A methionine on a loop of the target, a peptidase inhibitor I78 family protein from Mucorales, lay where the three helices of a 70-residue minibinder came together. All structures and outcomes described here were computed with a structural model, so they are plausible but untested by experiment.

Target sequence: MNPIRVGLMQPGKQQQDDCDGWRDKLVGKTIVGDEAVTSLPAGSFVRTKDLPKLHRVLGSNSMMTMDYRPDRLNIHIDDDKKVKGVNYG

Starting binder sequence: SLFERYLRKFYYYLRRLYQYYPELSGDQLEEGFNNGSVIVKGKIIRMKNKKARRYYRKLKYYERKLKALQ

Computed backbone of the complex, before any changes:
């Protein structure tokens, strides 16, 4: 079965739990680069290496495409690069 | 949050549209519903399914809601 087509079925409980876990880790935190120097407090930021292997970071203008990847974590940020929400798709 | 609620709705309807047209890209999906048809590999695909057209209208509604929160 094509992996993309399998992912188009209803999300399972495990994927929902996994997404909830990432939401708990990421929402409210600022994304910084792996080598960026930051003065942000410990626990208020995450680095790119701490994100899932298949991910994308989406700002306000990144919602213009209709592509869908059920195994990709979308990480939605505000203008201050602070995470406001996550979803698989 | 309201943003996350609208986000869940948007991706719910997007996933439903791909169940009807799993071979289309996102651009082809949007073109097909906006214009009534889309050409893929030299073949005309007409977006005639009534339920899928309803899902597309819902998708665009939540897209507008998300843009308004940005």
């Amino acid at each position: 079965m094509n992996p993309i087509r399998v992912g188009l079925m209803q999300p399972g409980k495990q994927q929902q739990d996994d997404c909830d876990g990432w939401r708990d880790k990421l929402v409210g935190k600022t994304i910084v680069g792996d080598e960026a120097v930051t003065s942000l407090p410990a626990g208020s930021f995450v680095r790119t290496k701490d994100l899932p292997k298949l991910h994308r970071v989406l700002g306000s203008n990144s919602m213009m495409t209709m592509d869908y990847r059920p195994d990709r974590l979308n990480i939605h940020i505000d203008d201050d690069k602070k995470v406001k929400g996550v979803n698989y798709g | 949050s309201l943003f996350e609620r609208y986000l869940r709705k948007f991706y719910y309807y997007l996933r439903r549209l791909y169940q009807y047209y799993p071979e289309l890209s996102g651009d082809q999906l949007e073109e097909g519903f906006n214009n009534g048809s889309v050409i893929v590999k030299g073949k005309i695909i007409r977006m005639k399914n009534k339920k899928a057209r309803r899902y597309y209208r819902k998708l665009k509604y939540y897209e507008r809601k998300l843009k308004a929160l940005q």

That methionine was M66, and the binder's L14, E30 and L59 rested against it. Binder helix 1 supplied most of the remaining interface. Its early turns crossed the target's strands around H76 and N87, and its later turns reached the target's Y68 and L8. Each mutant was compared with the current lead, initially the starting design.

The first replacement, E to D at position 23, was predicted to be harmless. Neither acid made a lasting contact with the target from this binder loop, and E23 was retained.

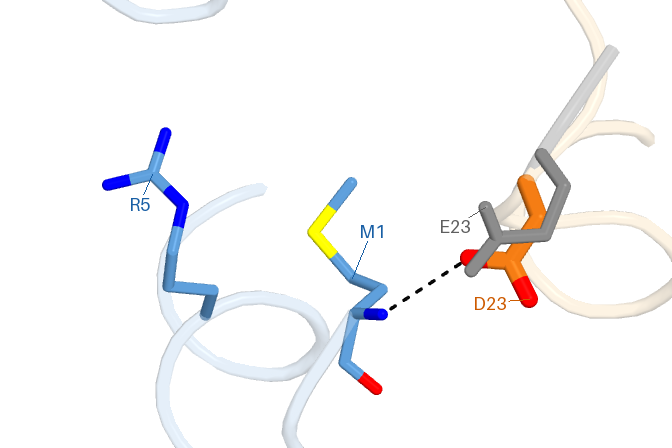
E to D at position 23, with the old side chain in gray, the new one in orange and target residues M1 and R5 in blue. Here and below, any dashes link polar atoms that lie close in one sampled model; the text counts only contacts that most of the models share.

With L to Y at position 59, the design ranked worse. Both side chains leaned on the target's M66 from helix 3, so the contacts alone did not explain the result. A rigid phenol may have fitted there less comfortably than leucine.

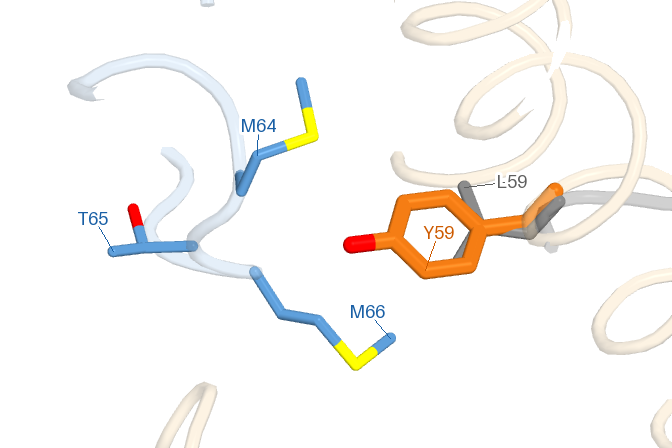
L to Y at position 59, with target M64, T65 and M66.

G to T at position 26 was expected to hurt badly. The glycine, in helix 2, only grazed the target's M66 and D67, and the mutant could not be placed reliably on the target. Glycine has no side chain, so it may have allowed a close approach that threonine blocked.

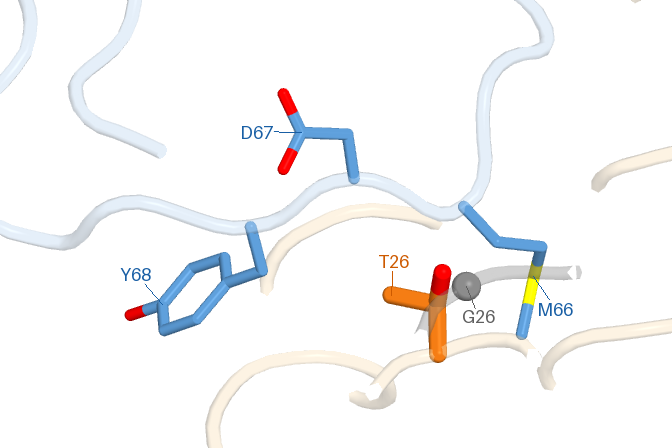
G to T at position 26, with target M66, D67 and Y68.

Changing Q to E at position 19 left the ranking about the same, and Q19 stayed. This helix 1 glutamine had hydrogen-bonded to the backbone of target L8, whereas glutamate found no stable partner. The bond apparently contributed little.

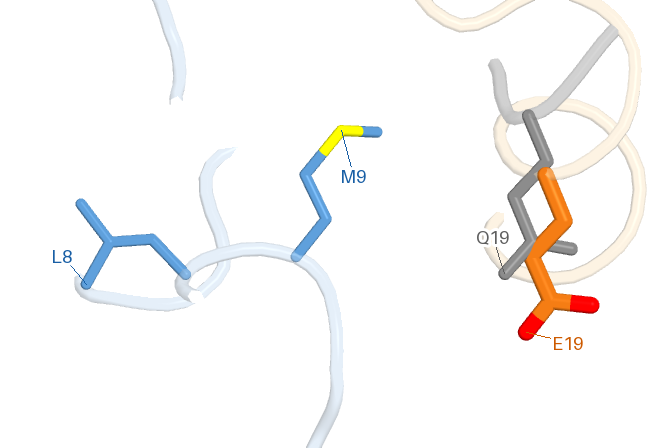
Q to E at position 19, with target L8 and M9.

Y to W at position 12 was predicted to be harmless and was not kept. Although it sat in helix 1, neither ring engaged the target consistently.

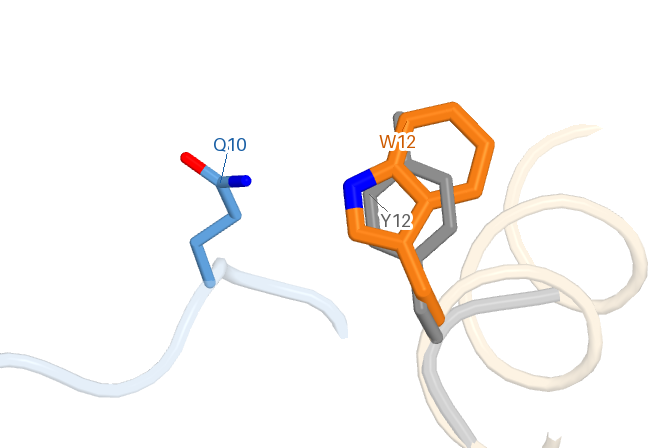
Y to W at position 12, with target Q10.

The mutant with P to W at position 22 ranked about level with the current lead and was set aside. The loop proline had rested on target R5. Tryptophan gave up that contact, while elsewhere the binder's F10 came against target M66.

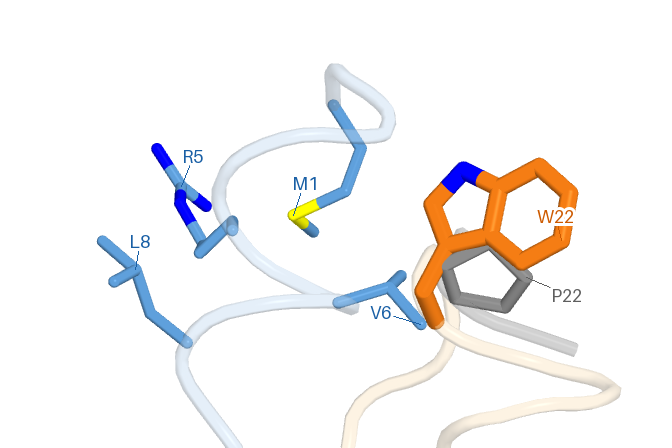
P to W at position 22, with target M1, R5, V6 and L8.

G to I at position 26 ranked far worse. Glycine's light touch on target M66 and D67 gave way to a complex with no dependable arrangement. Nonpolar isoleucine fared like polar threonine, suggesting that bulk was the problem.

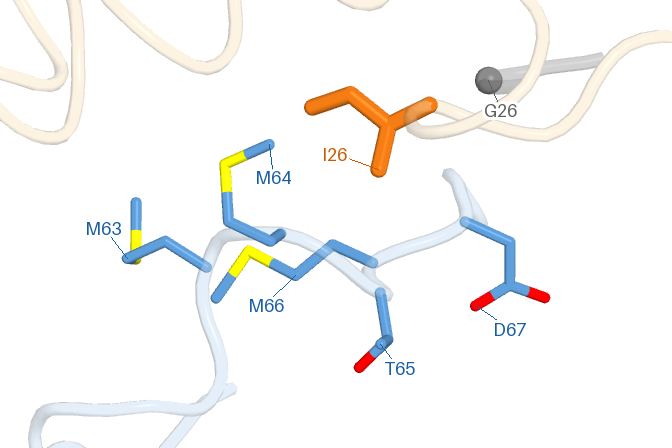
G to I at position 26, with the target stretch from M63 to D67.

R to H at position 16 was expected neither to help nor to hurt. Neither residue held on to the target from this helix 1 site. The binder's F3 picked up a contact with target M63, but the current lead stood.

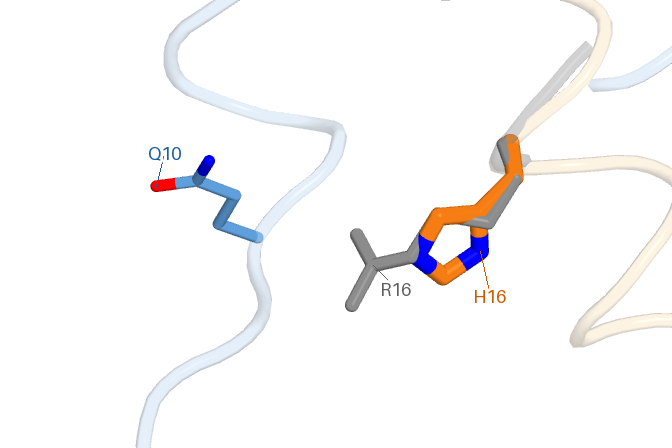
R to H at position 16, with target Q10.

The replacement of E to Y at position 63 was predicted to be very harmful. The helix 3 glutamate had merely brushed target M63, and with tyrosine the binder's placement became uncertain. So faint an original contact offered no clear explanation.

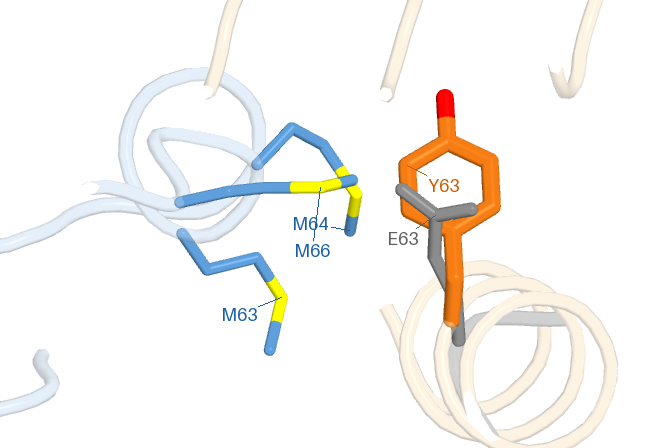
E to Y at position 63, with target M63, M64 and M66.

Y to I at position 11 ranked worse. From helix 1, tyrosine had hydrogen-bonded to the target's R56 and N74 and lain against Y68, N87 and G89. Isoleucine kept only N87, probably because it lacked both the reach and the hydroxyl. A new contact between binder L29 and target M66 did not compensate.

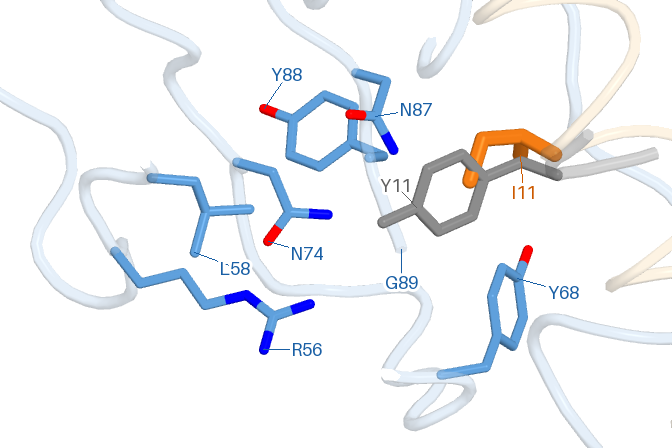
Y to I at position 11, with target R56, Y68, N74, N87 and G89.

Y to H at position 18 ranked better, and this mutant became the current lead. Histidine preserved tyrosine's hydrogen bond from helix 1 to the backbone of target M66 and its contact with Y68, while touching D67 in place of L8. The smaller ring may have sat more easily against that loop. Farther along the helix, binder L7 shifted from target N87 to G85 and V86, and binder E4 lost its salt bridge with target R23.

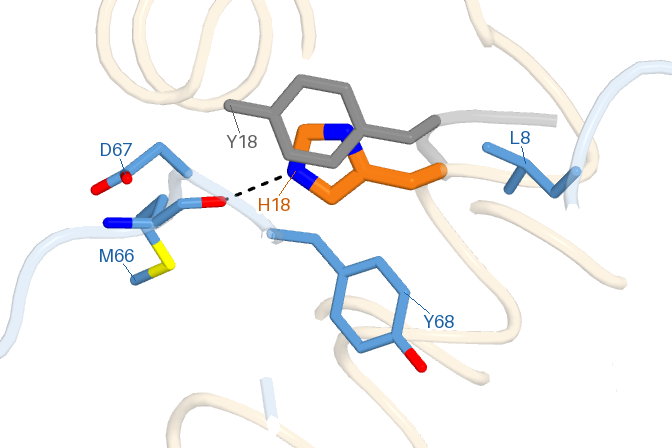
Y to H at position 18, with target L8, M66, D67 and Y68.

On this background, Y to H at position 11 was expected to hurt severely. In the current lead, tyrosine hydrogen-bonded to target H76 and also nestled against N74, N87 and G89. With histidine, no trustworthy arrangement emerged. Together with the isoleucine result, this suggested that the site needed tyrosine's long, hydroxyl-tipped ring.

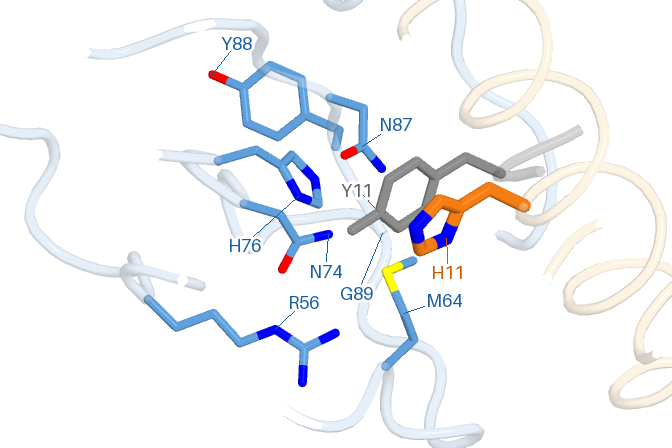
Y to H at position 11, with target N74, H76, N87 and G89.

F to L at position 33 was predicted to be helpful and was carried forward alongside H18. Phenylalanine had made no lasting target contact from helix 2, and leucine only skimmed target M66, but the binder's L29 now settled against that methionine too. The benefit may have been indirect, with a smaller side chain letting the helix fit more closely.

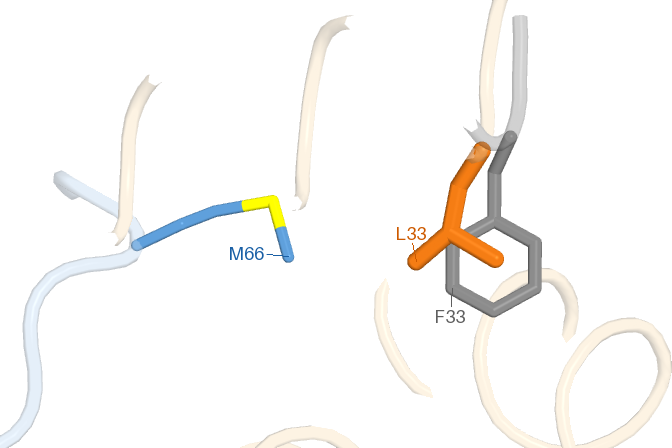
F to L at position 33, with target M66.

G to L at position 26 ranked far worse than the current lead. Leucine pressed on target M66, which glycine had hardly reached, but helix 1 rearranged its contacts: binder L7 left target G85 and V86, and binder Y11 left target N74 while bonding to R56. As with threonine and isoleucine, added bulk seemed to disturb the binder's seating.

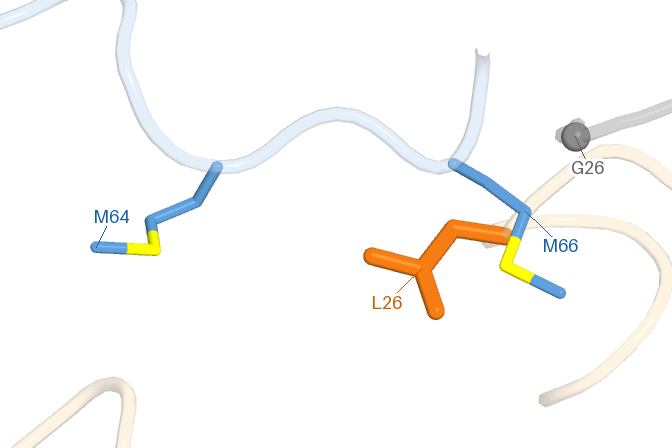
G to L at position 26, with the old binder laid onto the new pose and target M64 and M66 shown.

Changing Y to R at binder position 56 was predicted to be harmful. The helix 3 tyrosine had lain against target M66, whereas arginine made no persistent contact. Aromatic rings pair well with methionine's sulfur-containing side chain, and losing that pairing was a likely cause.

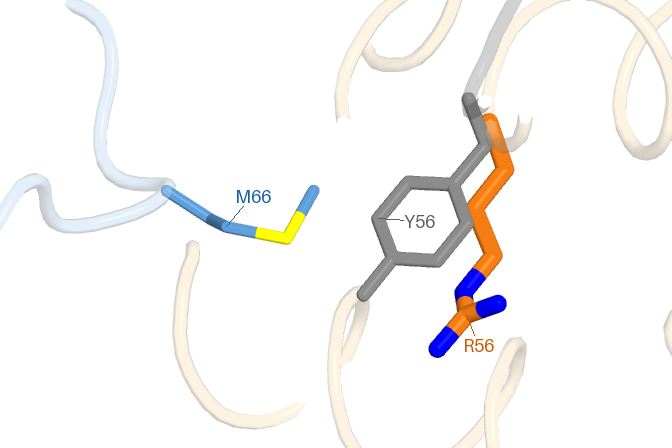
Y to R at binder position 56, with target M66.

H to R at position 18 was expected to hurt greatly. In the current lead, histidine touched target L8 and Y68 and hydrogen-bonded to the M66 backbone. Arginine retained only Y68, perhaps because its long chain carried its donor groups past the backbone partner.

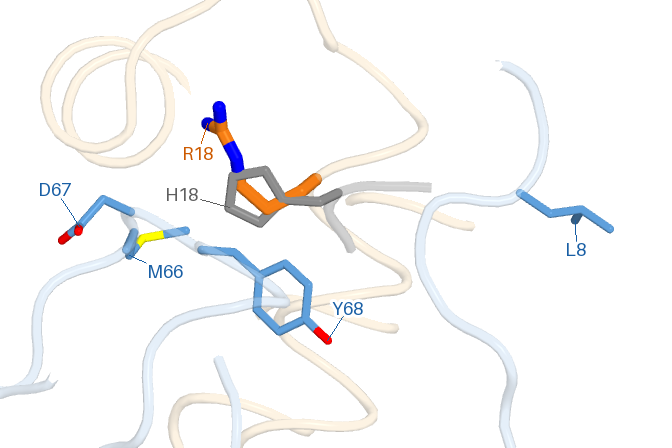
H to R at position 18, with target L8, M66, D67 and Y68.

The mutant with L to F at position 7 ranked far worse. Phenylalanine kept leucine's contacts with target H76, G85 and V86 and added N87. One helical turn away, however, binder Y11 lost its packing with target N74 and its hydrogen bond to H76, bonding to R56 instead. The larger ring may have gained surface at its neighbor's expense.

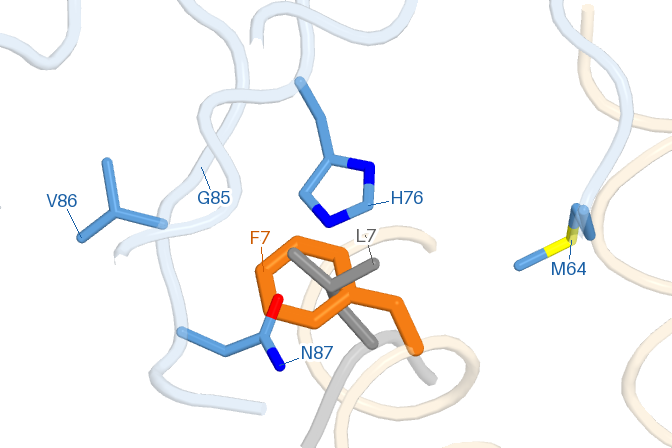
L to F at position 7, with target H76, G85, V86 and N87.

H to N at position 18 was predicted to be harmful. Asparagine kept the bond to the target's M66 backbone and the Y68 contact, and it added hydrogen bonds to R5. Yet it no longer touched target L8, and binder L29 and L66 came away from target M66 and M64, respectively. Hydrogen bonding alone seemed unable to substitute for a compact ring.

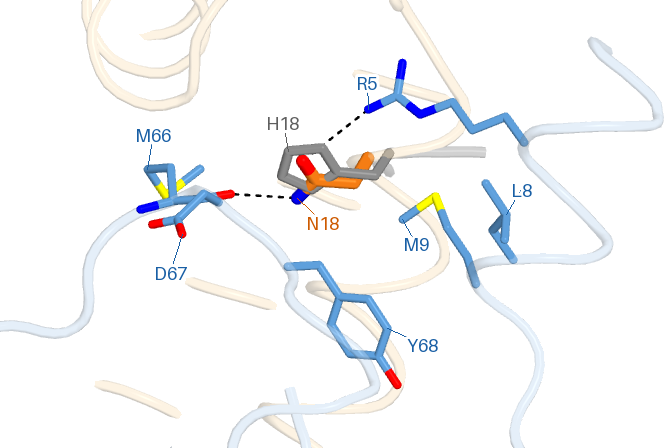
H to N at position 18, with target R5, L8, M66 and Y68.

E to F at position 4 ranked worse. In the current lead, this helix 1 glutamate again formed a salt bridge with target R23, which phenylalanine scarcely reached. Losing the charge pair may have mattered, although binder L7 also slipped from target G85 and V86.

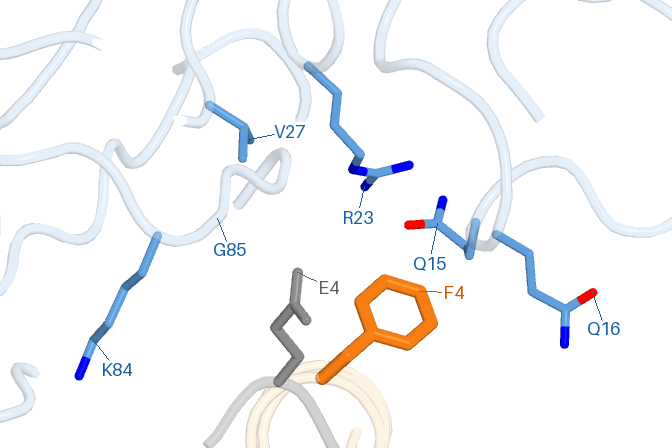
E to F at position 4, with target R23, V27, K84 and G85.

The best design overall combined Y to H at position 18 with F to L at position 33. It ranked far better than the start, and its interface was predicted with confidence.

Final binder sequence: SLFERYLRKFYYYLRRLHQYYPELSGDQLEEGLNNGSVIVKGKIIRMKNKKARRYYRKLKYYERKLKALQ

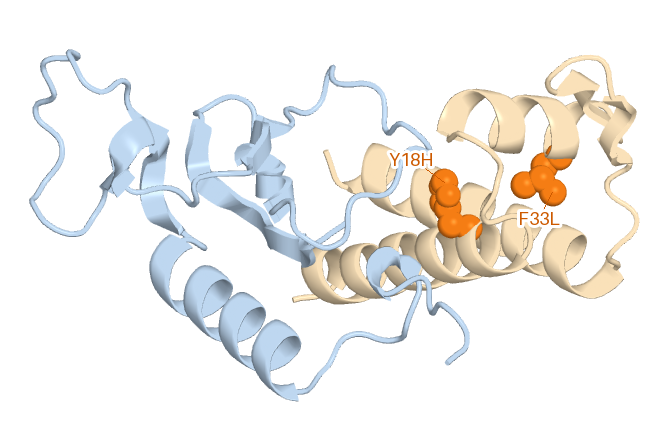
The final complex, with the target in pale blue, the binder in pale orange and the changed side chains H18 and L33 as orange spheres.

Taken together, the predictions favored a binder that surrounded the target's M66 with mostly nonpolar side chains, here L14, L29, Y56 and L59 alongside E30, with leucine preferred over phenylalanine at nearby position 33. Along binder helix 1, they favored an acid at position 4 facing target R23, leucine at 7 on the target's strands, and tyrosine at 11 reaching target N74 and H76. Position 18 was best served by histidine, a compact ring able both to hydrogen-bond to the target's M66 backbone and to rest on Y68.

Binder positions 12, 16, 19, 22 and 23 tolerated the replacements tried but gained nothing from them. The predictions favored keeping glycine at 26 and avoiding aromatic rings at 4, 7, 59 and 63, shorter side chains at 11, arginine or asparagine at 18, and arginine at 56, even where the new residue added contacts of its own.